A nanobody against 4a-hydroxytetrahydrobiopterin dehydratase, one side chain at a time

An arginine sits on a helix of 4a-hydroxytetrahydrobiopterin dehydratase from Paenibacillus, with greasy side chains on one side of it and a histidine and two glutamates on the other. Arginine offers a partner both a positive tip to pair with and a long stem to lean on. This one lies in the site addressed by our binder, a nanobody of 121 residues. Every structure here, and every effect on binding, is predicted by computer rather than measured.

The target sequence: MQFMEEELREQVSKLEGWKLEQDTLVRKYMFNEYMKGIAFVDEVAAISEAFEHHPHITVDYKTVFLRLSAAEEEGLTALDIRQAHEFNEAFEKNR

The starting nanobody: QVQLQESGGGLVQPGGSLRLSCAASGFPIEYRVLSWVRQAPGEGREWVSSIIILERSTYYADSVKGRFTIARDNVKNTLYLLMDSLKSDDTAVYYCARAYAPGILEKIQYWGQGTQVTVSS

Predicted starting complex, target first:
């Protein structure tokens, strides 16, 4: 189900650390240890397999960037928002 | 830490009603898919109902449609299953679950401990 534009902005504002760039959700995650970031990436991959939707992942030493495009052709949905919440939970587990 | 704790089970006569509760902690329920799953004695687990709060979507197995209602209270971070017109076939342990998708047991991430519902005259 697609969000109306106003509703989408509200939902993204509740996603800690995420920003909306066009139809793409983006967040930077910073770690005190490189291997914690790698463990986080491993969990991001597992979540992405379960959602059948995969972000672009960039690892720059202790910093991980995620870019999650809309899973549906028509734009971001509640599914995309739920997936981003799962990534935030994975961050809290691995930070 | 993600935790799910069910309550409200018990013994009830056929035709009776019960409300099951599931207290969730460690995550806000409004951003997740939550499910009820049951397991009758000697049987496998059977999906009962799911809710996706962000989509305002509810889903029910055919065996319970029209009799069971899934509901939630986001402030109390609690999921409910309102069960009406109970039948002996509804006897089972009922589990609260958090999932990646509705209706698919293989997509369940976290399980509660379960609460026993017994429908017997």
């Amino acid at each position: 189900m697609q969000f109306m534009e106003e509703e989408l902005r509200e939902q993204v504002s509740k996603l800690e650390g995420w920003k909306l760039e066009q139809d793409t959700l983006v967040r930077k995650y910073m770690f005190n240890e490189y291997m914690k970031g790698i463990a986080f990436v491993d969990e991001v991959a597992a979540i992405s397999e379960a959602f059948e939707h995969h972000p672009h992942i960039t690892v720059d030493y202790k910093t991980v960037f995620l870019r999650l495009s809309a899973a549906e052709e028509e734009g971001l949905t509640a599914l995309d928002i739920r997936q981003a919440h799962e990534f935030n939970e994975a961050f809290e587990k691995n930070r | 830490q993600v935790q799910l704790q069910e309550s409200g089970g018990g013994l009830v006569q056929p035709g009776g009603s019960l409300r099951l509760s599931c207290a969730a902690s460690g995550f806000p329920i409004e951003y997740r898919v939550l499910s009820w799953v049951r397991q009758a004695p000697g049987e496998g687990r059977e999906w009962v109902s799911s809710i996706i709060i962000l989509e305002r979507s509810t889903y029910y197995a055919d065996s319970v449609k029209g009799r069971f209602t899934i509901a939630r209270d986001n402030v109390k971070n609690t999921l409910y299953l309102l069960m009406d017109s109970l039948k002996s076939d509804d006897t089972a342990v009922y589990y609260c679950a958090r999932a990646y998708a509705p209706g698919i047991l293989e997509k369940i991430q976290y399980w509660g401990q379960g609460t026993q519902v017994t429908v017997s005259s």

Residues are numbered sequentially along each chain, not by an antibody scheme, which makes that target arginine Arg82. All three of the nanobody's binding loops, CDR1, CDR2 and CDR3, reach the surface around it. Each variant is compared with the parent sequence, meaning the best design so far.

The first variant, R98Y in CDR3, comes out behind in the prediction. The binder's Arg98 forms salt bridges with Glu86 and Glu89, a helical turn apart on the target. Tyrosine has no positive charge to offer them, which may be why the variant has no reliable modelled position.

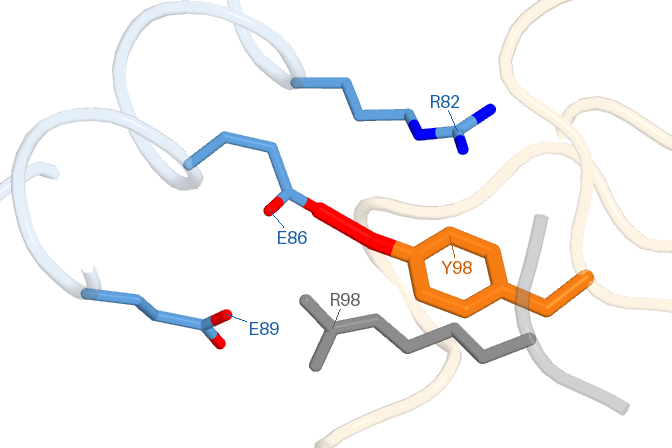
R98Y, with the old side chain in gray, the new one in orange, and target residues Arg82, Glu86 and Glu89 in blue. Only one of the repeated predictions is pictured each time, with dashes for its possible hydrogen bonds; the text follows the consensus of the predictions, so the two can differ.

In CDR1, Y31L is expected to hurt. The binder's Tyr31 rests against the target's His85, and with leucine there the docking becomes uncertain. Leucine is hydrophobic too, but a flat ring is plausibly a better partner for histidine than a branched chain.

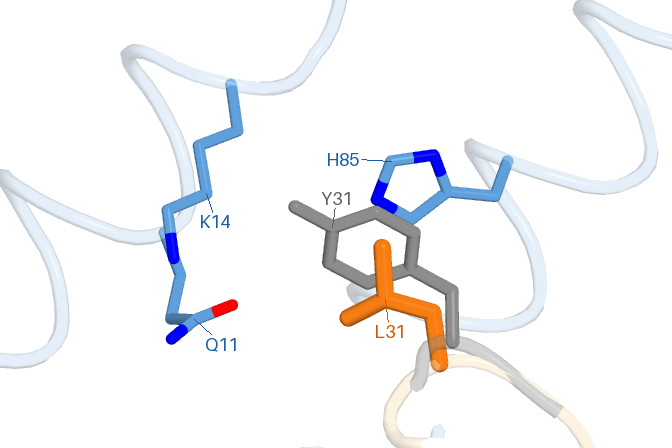
Y31L beside the target's Gln11, Lys14 and His85.

Two positions along, V33D is predicted to weaken binding. The binder's Val33 only grazes the target's Arg82. An aspartate might seem a natural match for that arginine, yet no convincing complex emerges. Perhaps the charge loses its surrounding water without getting close enough to pair.

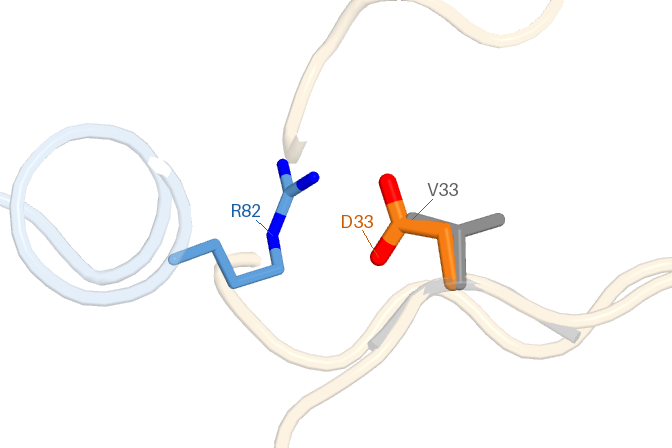
V33D laid onto the parent's pose, near the target's Arg82.

With R98K, the modelled interaction gets weaker. Lysine keeps the positive charge that faces the target's Glu86 and Glu89, but the nanobody can no longer be placed with confidence. Charge alone seems insufficient: arginine's broad, flat tip can donate hydrogen bonds to two carboxylates at once, a span that is harder for lysine's single amino group.

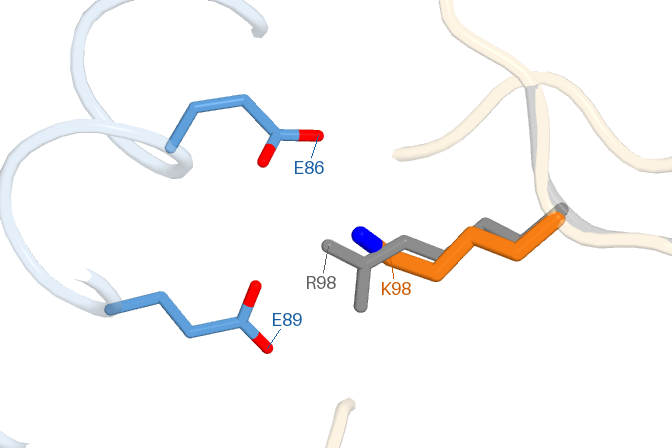
R98K overlaid on the parent's pose, with the target's Glu86 and Glu89.

R98E reverses the charge at that position and also falls behind in the prediction. The salt bridges to the target's Glu86 and Glu89 cannot form, and no clear arrangement replaces them. Repulsion between neighbouring carboxylates probably adds to the loss.

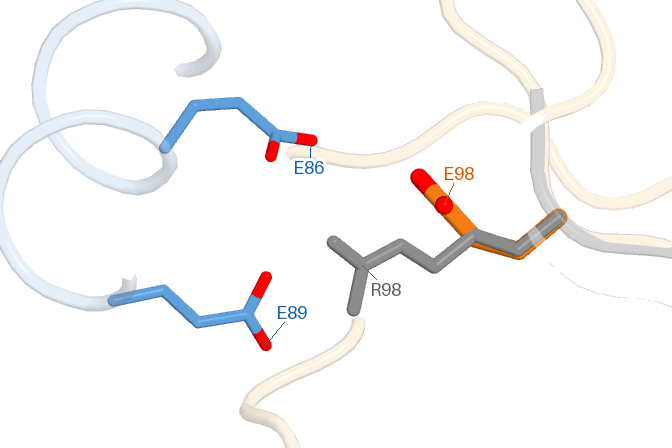
R98E and the target's Glu86 and Glu89, shown in the parent's pose.

V33Y, back in CDR1, is expected to hurt. Where valine brushes the target's Arg82, tyrosine brings a much larger side chain, and the binding geometry becomes doubtful. Taken with the aspartate result, this suggests a spot suited to something small and nonpolar.

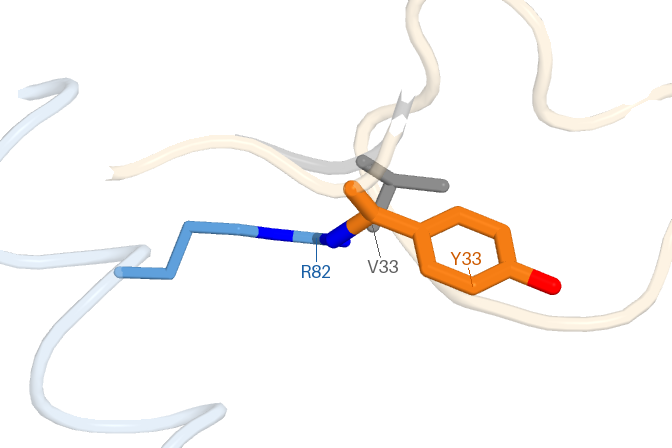
V33Y next to the target's Arg82.

In CDR2, the change E55D weakens the modelled interaction. The binder's Glu55 lies against the target's Ala78 and makes a salt bridge with Arg82, while the aspartate variant has no dependable placement. The charge is the same but the chain is one carbon shorter, so reach is the likely problem.

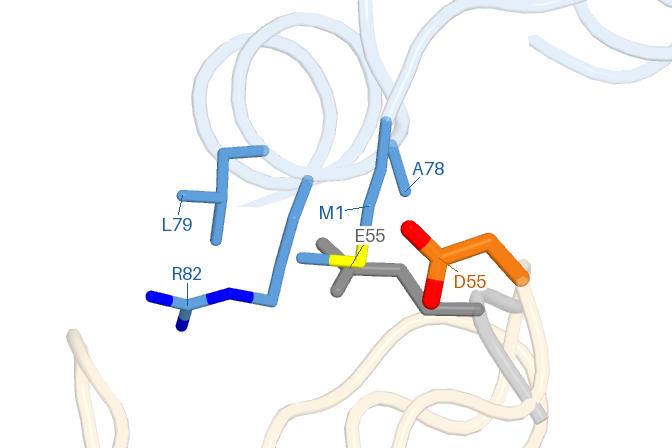
E55D among the target's Met1, Ala78, Leu79 and Arg82.

The CDR3 variant P102A comes out behind in the prediction. The binder's Pro102 has no lasting contact with the target, so contacts do not explain why the complex becomes uncertain. Proline restricts the backbone, and it may help hold this loop in shape.

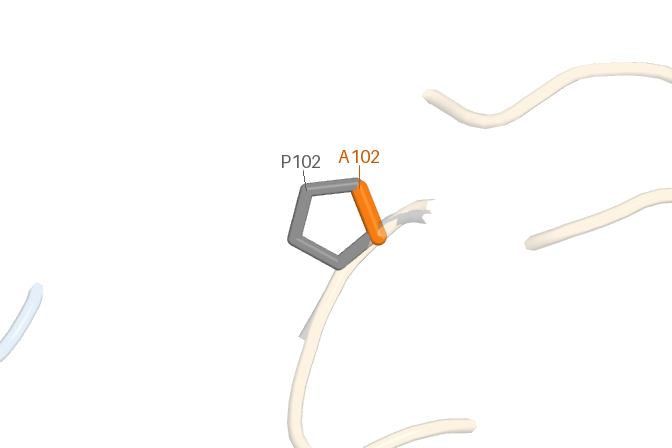
P102A laid onto the parent's pose, with no target residue close enough to draw.

L54D is predicted to weaken binding. Leu54, in the binder's CDR2, nestles against the target's Ala78 and Ile81, and the aspartate version finds no settled position. Those nonpolar side chains presumably offer a carboxylate nothing in return for the water it would shed.

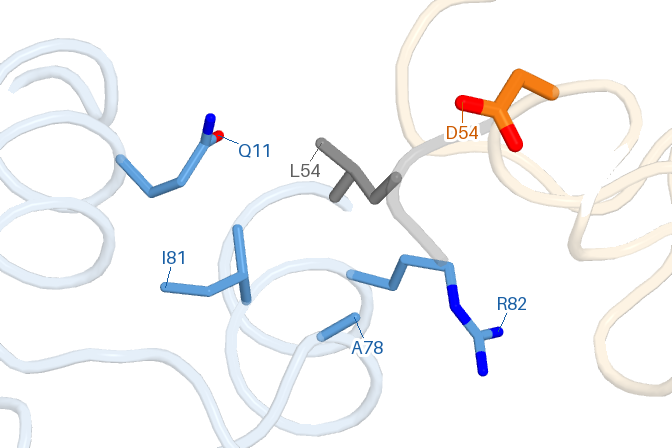
L54D overlaid on the parent's pose, with the target's Gln11, Ala78, Ile81 and Arg82.

With Q109K in CDR3, the modelled interaction gets weaker. The binder's Gln109 donates a hydrogen bond to the target's Glu86. Lysine could in principle turn that into a salt bridge, but no trustworthy complex results. Glu86 already pairs with the binder's Arg32 and Arg98, so another long, positive side chain may crowd it.

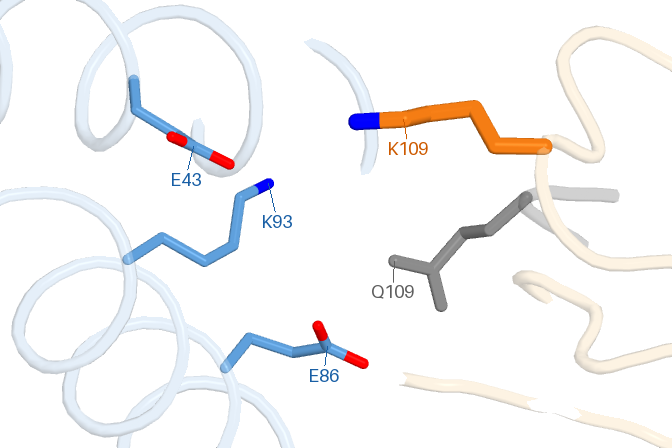
Q109K in the parent's pose, with the target's Glu43, Glu86 and Lys93.

Y100H exchanges one ring for another in CDR3 and is expected to hurt. The binder's Tyr100 presses against the target's Ala50, Phe51 and Glu86, and makes a backbone hydrogen bond to Arg82. With histidine, the fit is unresolved. A smaller, more polar ring probably covers this largely hydrophobic patch less well.

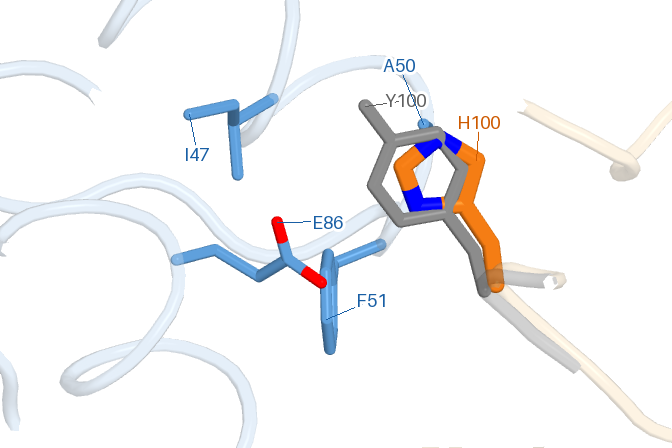
Y100H laid onto the parent's pose, with the target's Ile47, Ala50, Phe51 and Glu86.

K107A leaves predicted binding about the same. Lys107, in the binder's CDR3, forms a salt bridge with the target's Glu52 and a hydrogen bond to the backbone of Ala50, whereas alanine keeps no regular contact. Polar contacts like these can be worth little on balance, since water competes for them and a flexible lysine must hold still to make them. The parent sequence keeps its lysine.

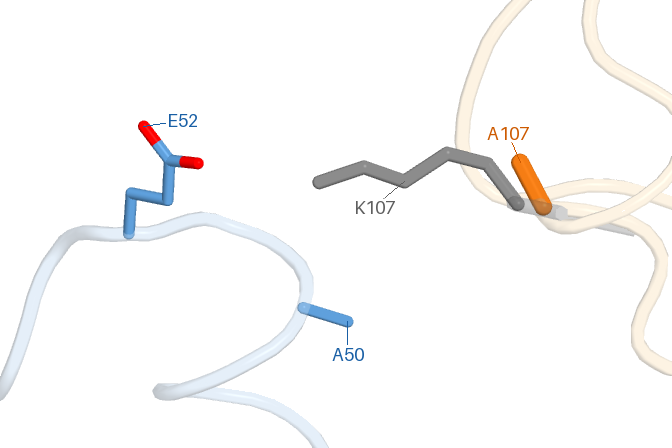
K107A beside the target's Ala50 and Glu52.

R98T comes out behind in the prediction. Threonine can form hydrogen bonds, but it is neutral and probably too short to reach the target's Glu86 and Glu89 as arginine does. Where this variant would sit is unclear.

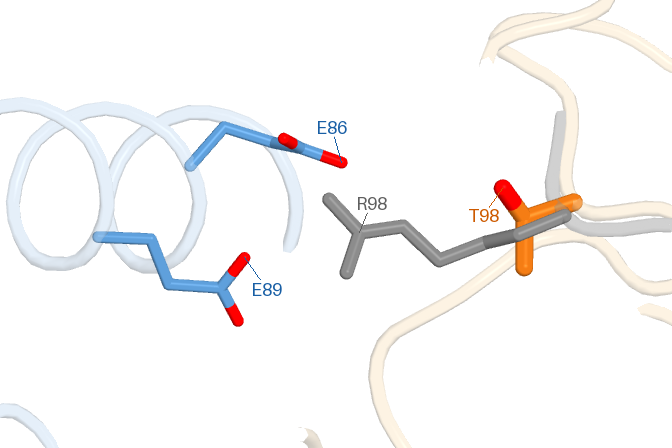
R98T with the target's Glu86 and Glu89.

Trimming the same side chain to a methyl group, R98A, is predicted to weaken binding as well. The bridges to the target's Glu86 and Glu89 go, and so does any well-defined docking. Alanine adds neither bulk nor repulsion, so the simplest reading is that the arginine itself is missed.

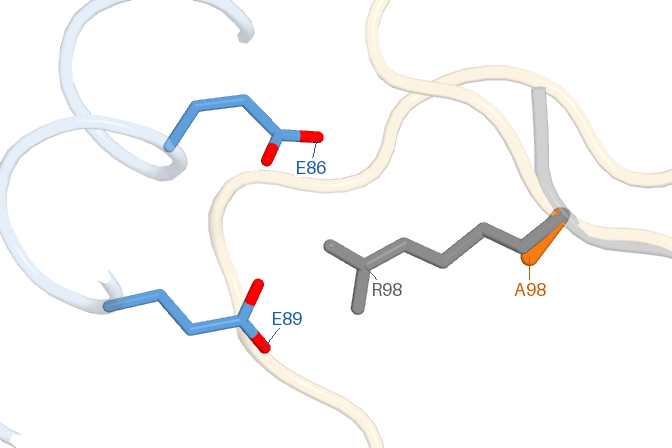
R98A overlaid on the parent's pose, near the target's Glu86 and Glu89.

L54T is expected to hurt. Threonine offers the target's Ala78 and Ile81 less hydrophobic surface than leucine does, and the nanobody's placement becomes unreliable. Since threonine is neutral, the trouble with aspartate here was probably lost packing as well as charge.

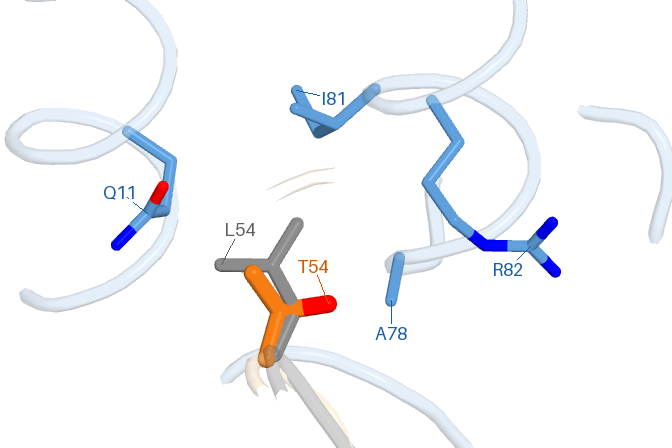
L54T in the parent's pose, with the target's Gln11, Ala78, Ile81 and Arg82.

The CDR1 variant R32H comes out far ahead in the prediction. The binder's Arg32 lies along the target's His85 and Glu86 and forms salt bridges with Glu86 and Glu89. His32 replaces all that with a hydrogen bond to Glu86, while over in CDR2 the binder's Arg56 gains a salt bridge with the target's Glu7.

One interpretation is that Arg32 and Arg98 compete for the same glutamates. A compact, mostly neutral histidine would ease that crowding and might let the nanobody settle so that Arg56 finds a partner. The R32H variant becomes the parent sequence.

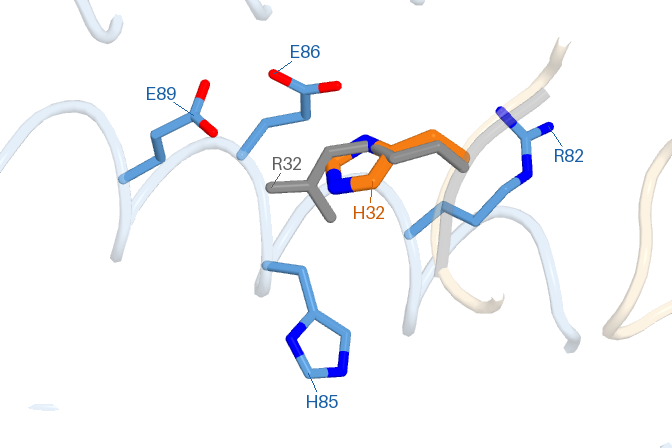
R32H among the target's Arg82, His85, Glu86 and Glu89.

On this new background, L54Y makes the modelled interaction far weaker. Leucine's fit against the target's Ala78 and Ile81 gives way to a complex with no credible geometry. Tyrosine may simply be too big. Together with aspartate and threonine, it points to a need for a medium-sized, nonpolar side chain, and Leu54 stays.

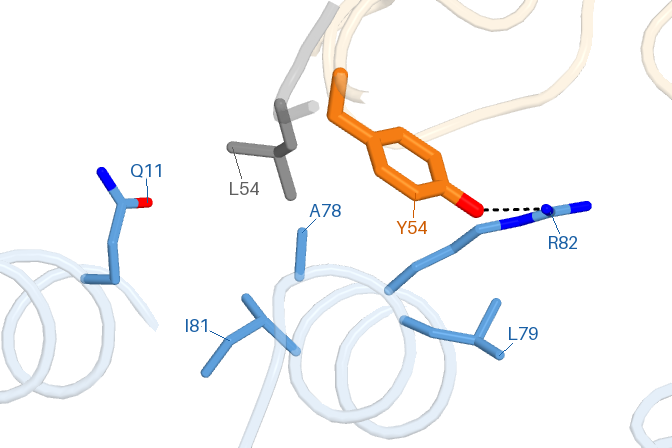
L54Y with the target's Gln11, Ala78, Leu79, Ile81 and Arg82.

Y100F finishes about level with the parent sequence in the prediction. Like tyrosine, the binder's Phe100 sits against the target's Ala50, Phe51 and Glu86 and keeps the backbone hydrogen bond to Arg82. The hydroxyl looks dispensable, and the histidine result suggests that the hydrophobic six-membered ring is what counts. Tyr100 is retained.

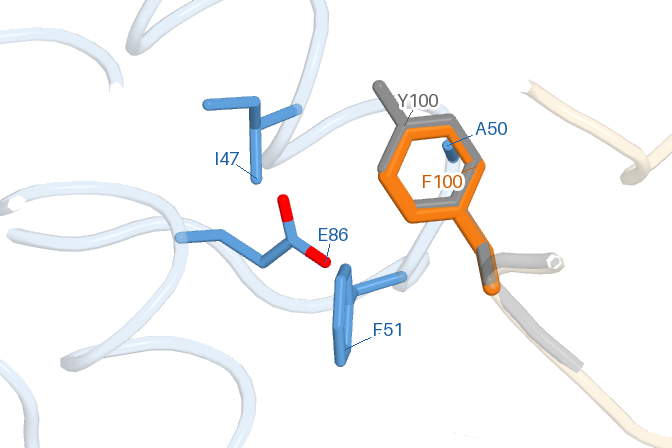
Y100F beside the target's Ile47, Ala50, Phe51 and Glu86.

Q109N is predicted to strengthen binding, and it is carried forward. The binder's Gln109 hydrogen-bonds to the target's Glu86, which the shorter Asn109 hardly reaches, so the contacts do not account for the gain. With His32, Arg98 and Tyr100 of the binder already around Glu86, a short, neutral residue may fit more comfortably, an idea consistent with the lysine result.

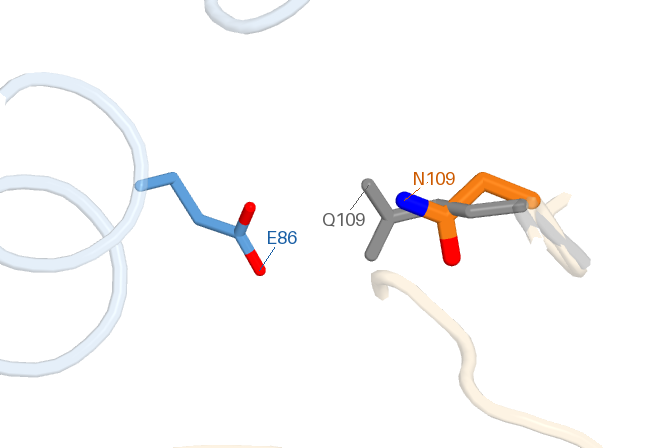
Q109N near the target's Glu86.

The best design overall is R32H/Q109N, which comes out far ahead of the start in the prediction and has a confidently modelled interface.

Its sequence: QVQLQESGGGLVQPGGSLRLSCAASGFPIEYHVLSWVRQAPGEGREWVSSIIILERSTYYADSVKGRFTIARDNVKNTLYLLMDSLKSDDTAVYYCARAYAPGILEKINYWGQGTQVTVSS

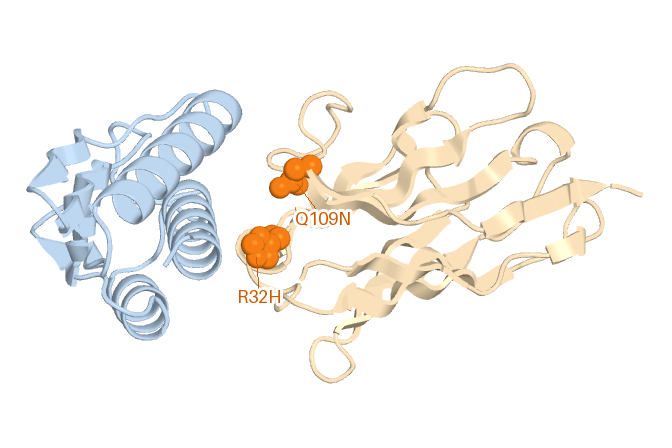
The whole final complex, with the target in pale blue, the binder in pale orange, and the side chains changed by R32H/Q109N as orange spheres.

Against this target, the predictions favor an arginine at binder position 98 to span the target's Glu86 and Glu89. Lysine, tyrosine, threonine, alanine and glutamate all fall short. They do not favor piling more positive charge around that pair: histidine does much better than arginine at binder position 32, and at 109 asparagine improves on glutamine while lysine does worse.

Around this polar core, the predictions favor closely sized packing. The binder does best with tyrosine or phenylalanine at 100 against the target's Ala50 and Phe51, tyrosine at 31 against His85, and leucine at 54 against Ala78 and Ile81. In the final model the binder's Val33 and Ile52 lean on the target's Arg82, Glu55 rests on Ala78, and Arg56 pairs with Glu7, though Ile52 and Arg56 are never varied. The binder's Lys107 appears optional despite its salt bridge. The changes to avoid, as far as the predictions go, are polar or bulky replacements at 33 and 54, histidine at 100, a shorter acid at 55, and loss of the proline at 102.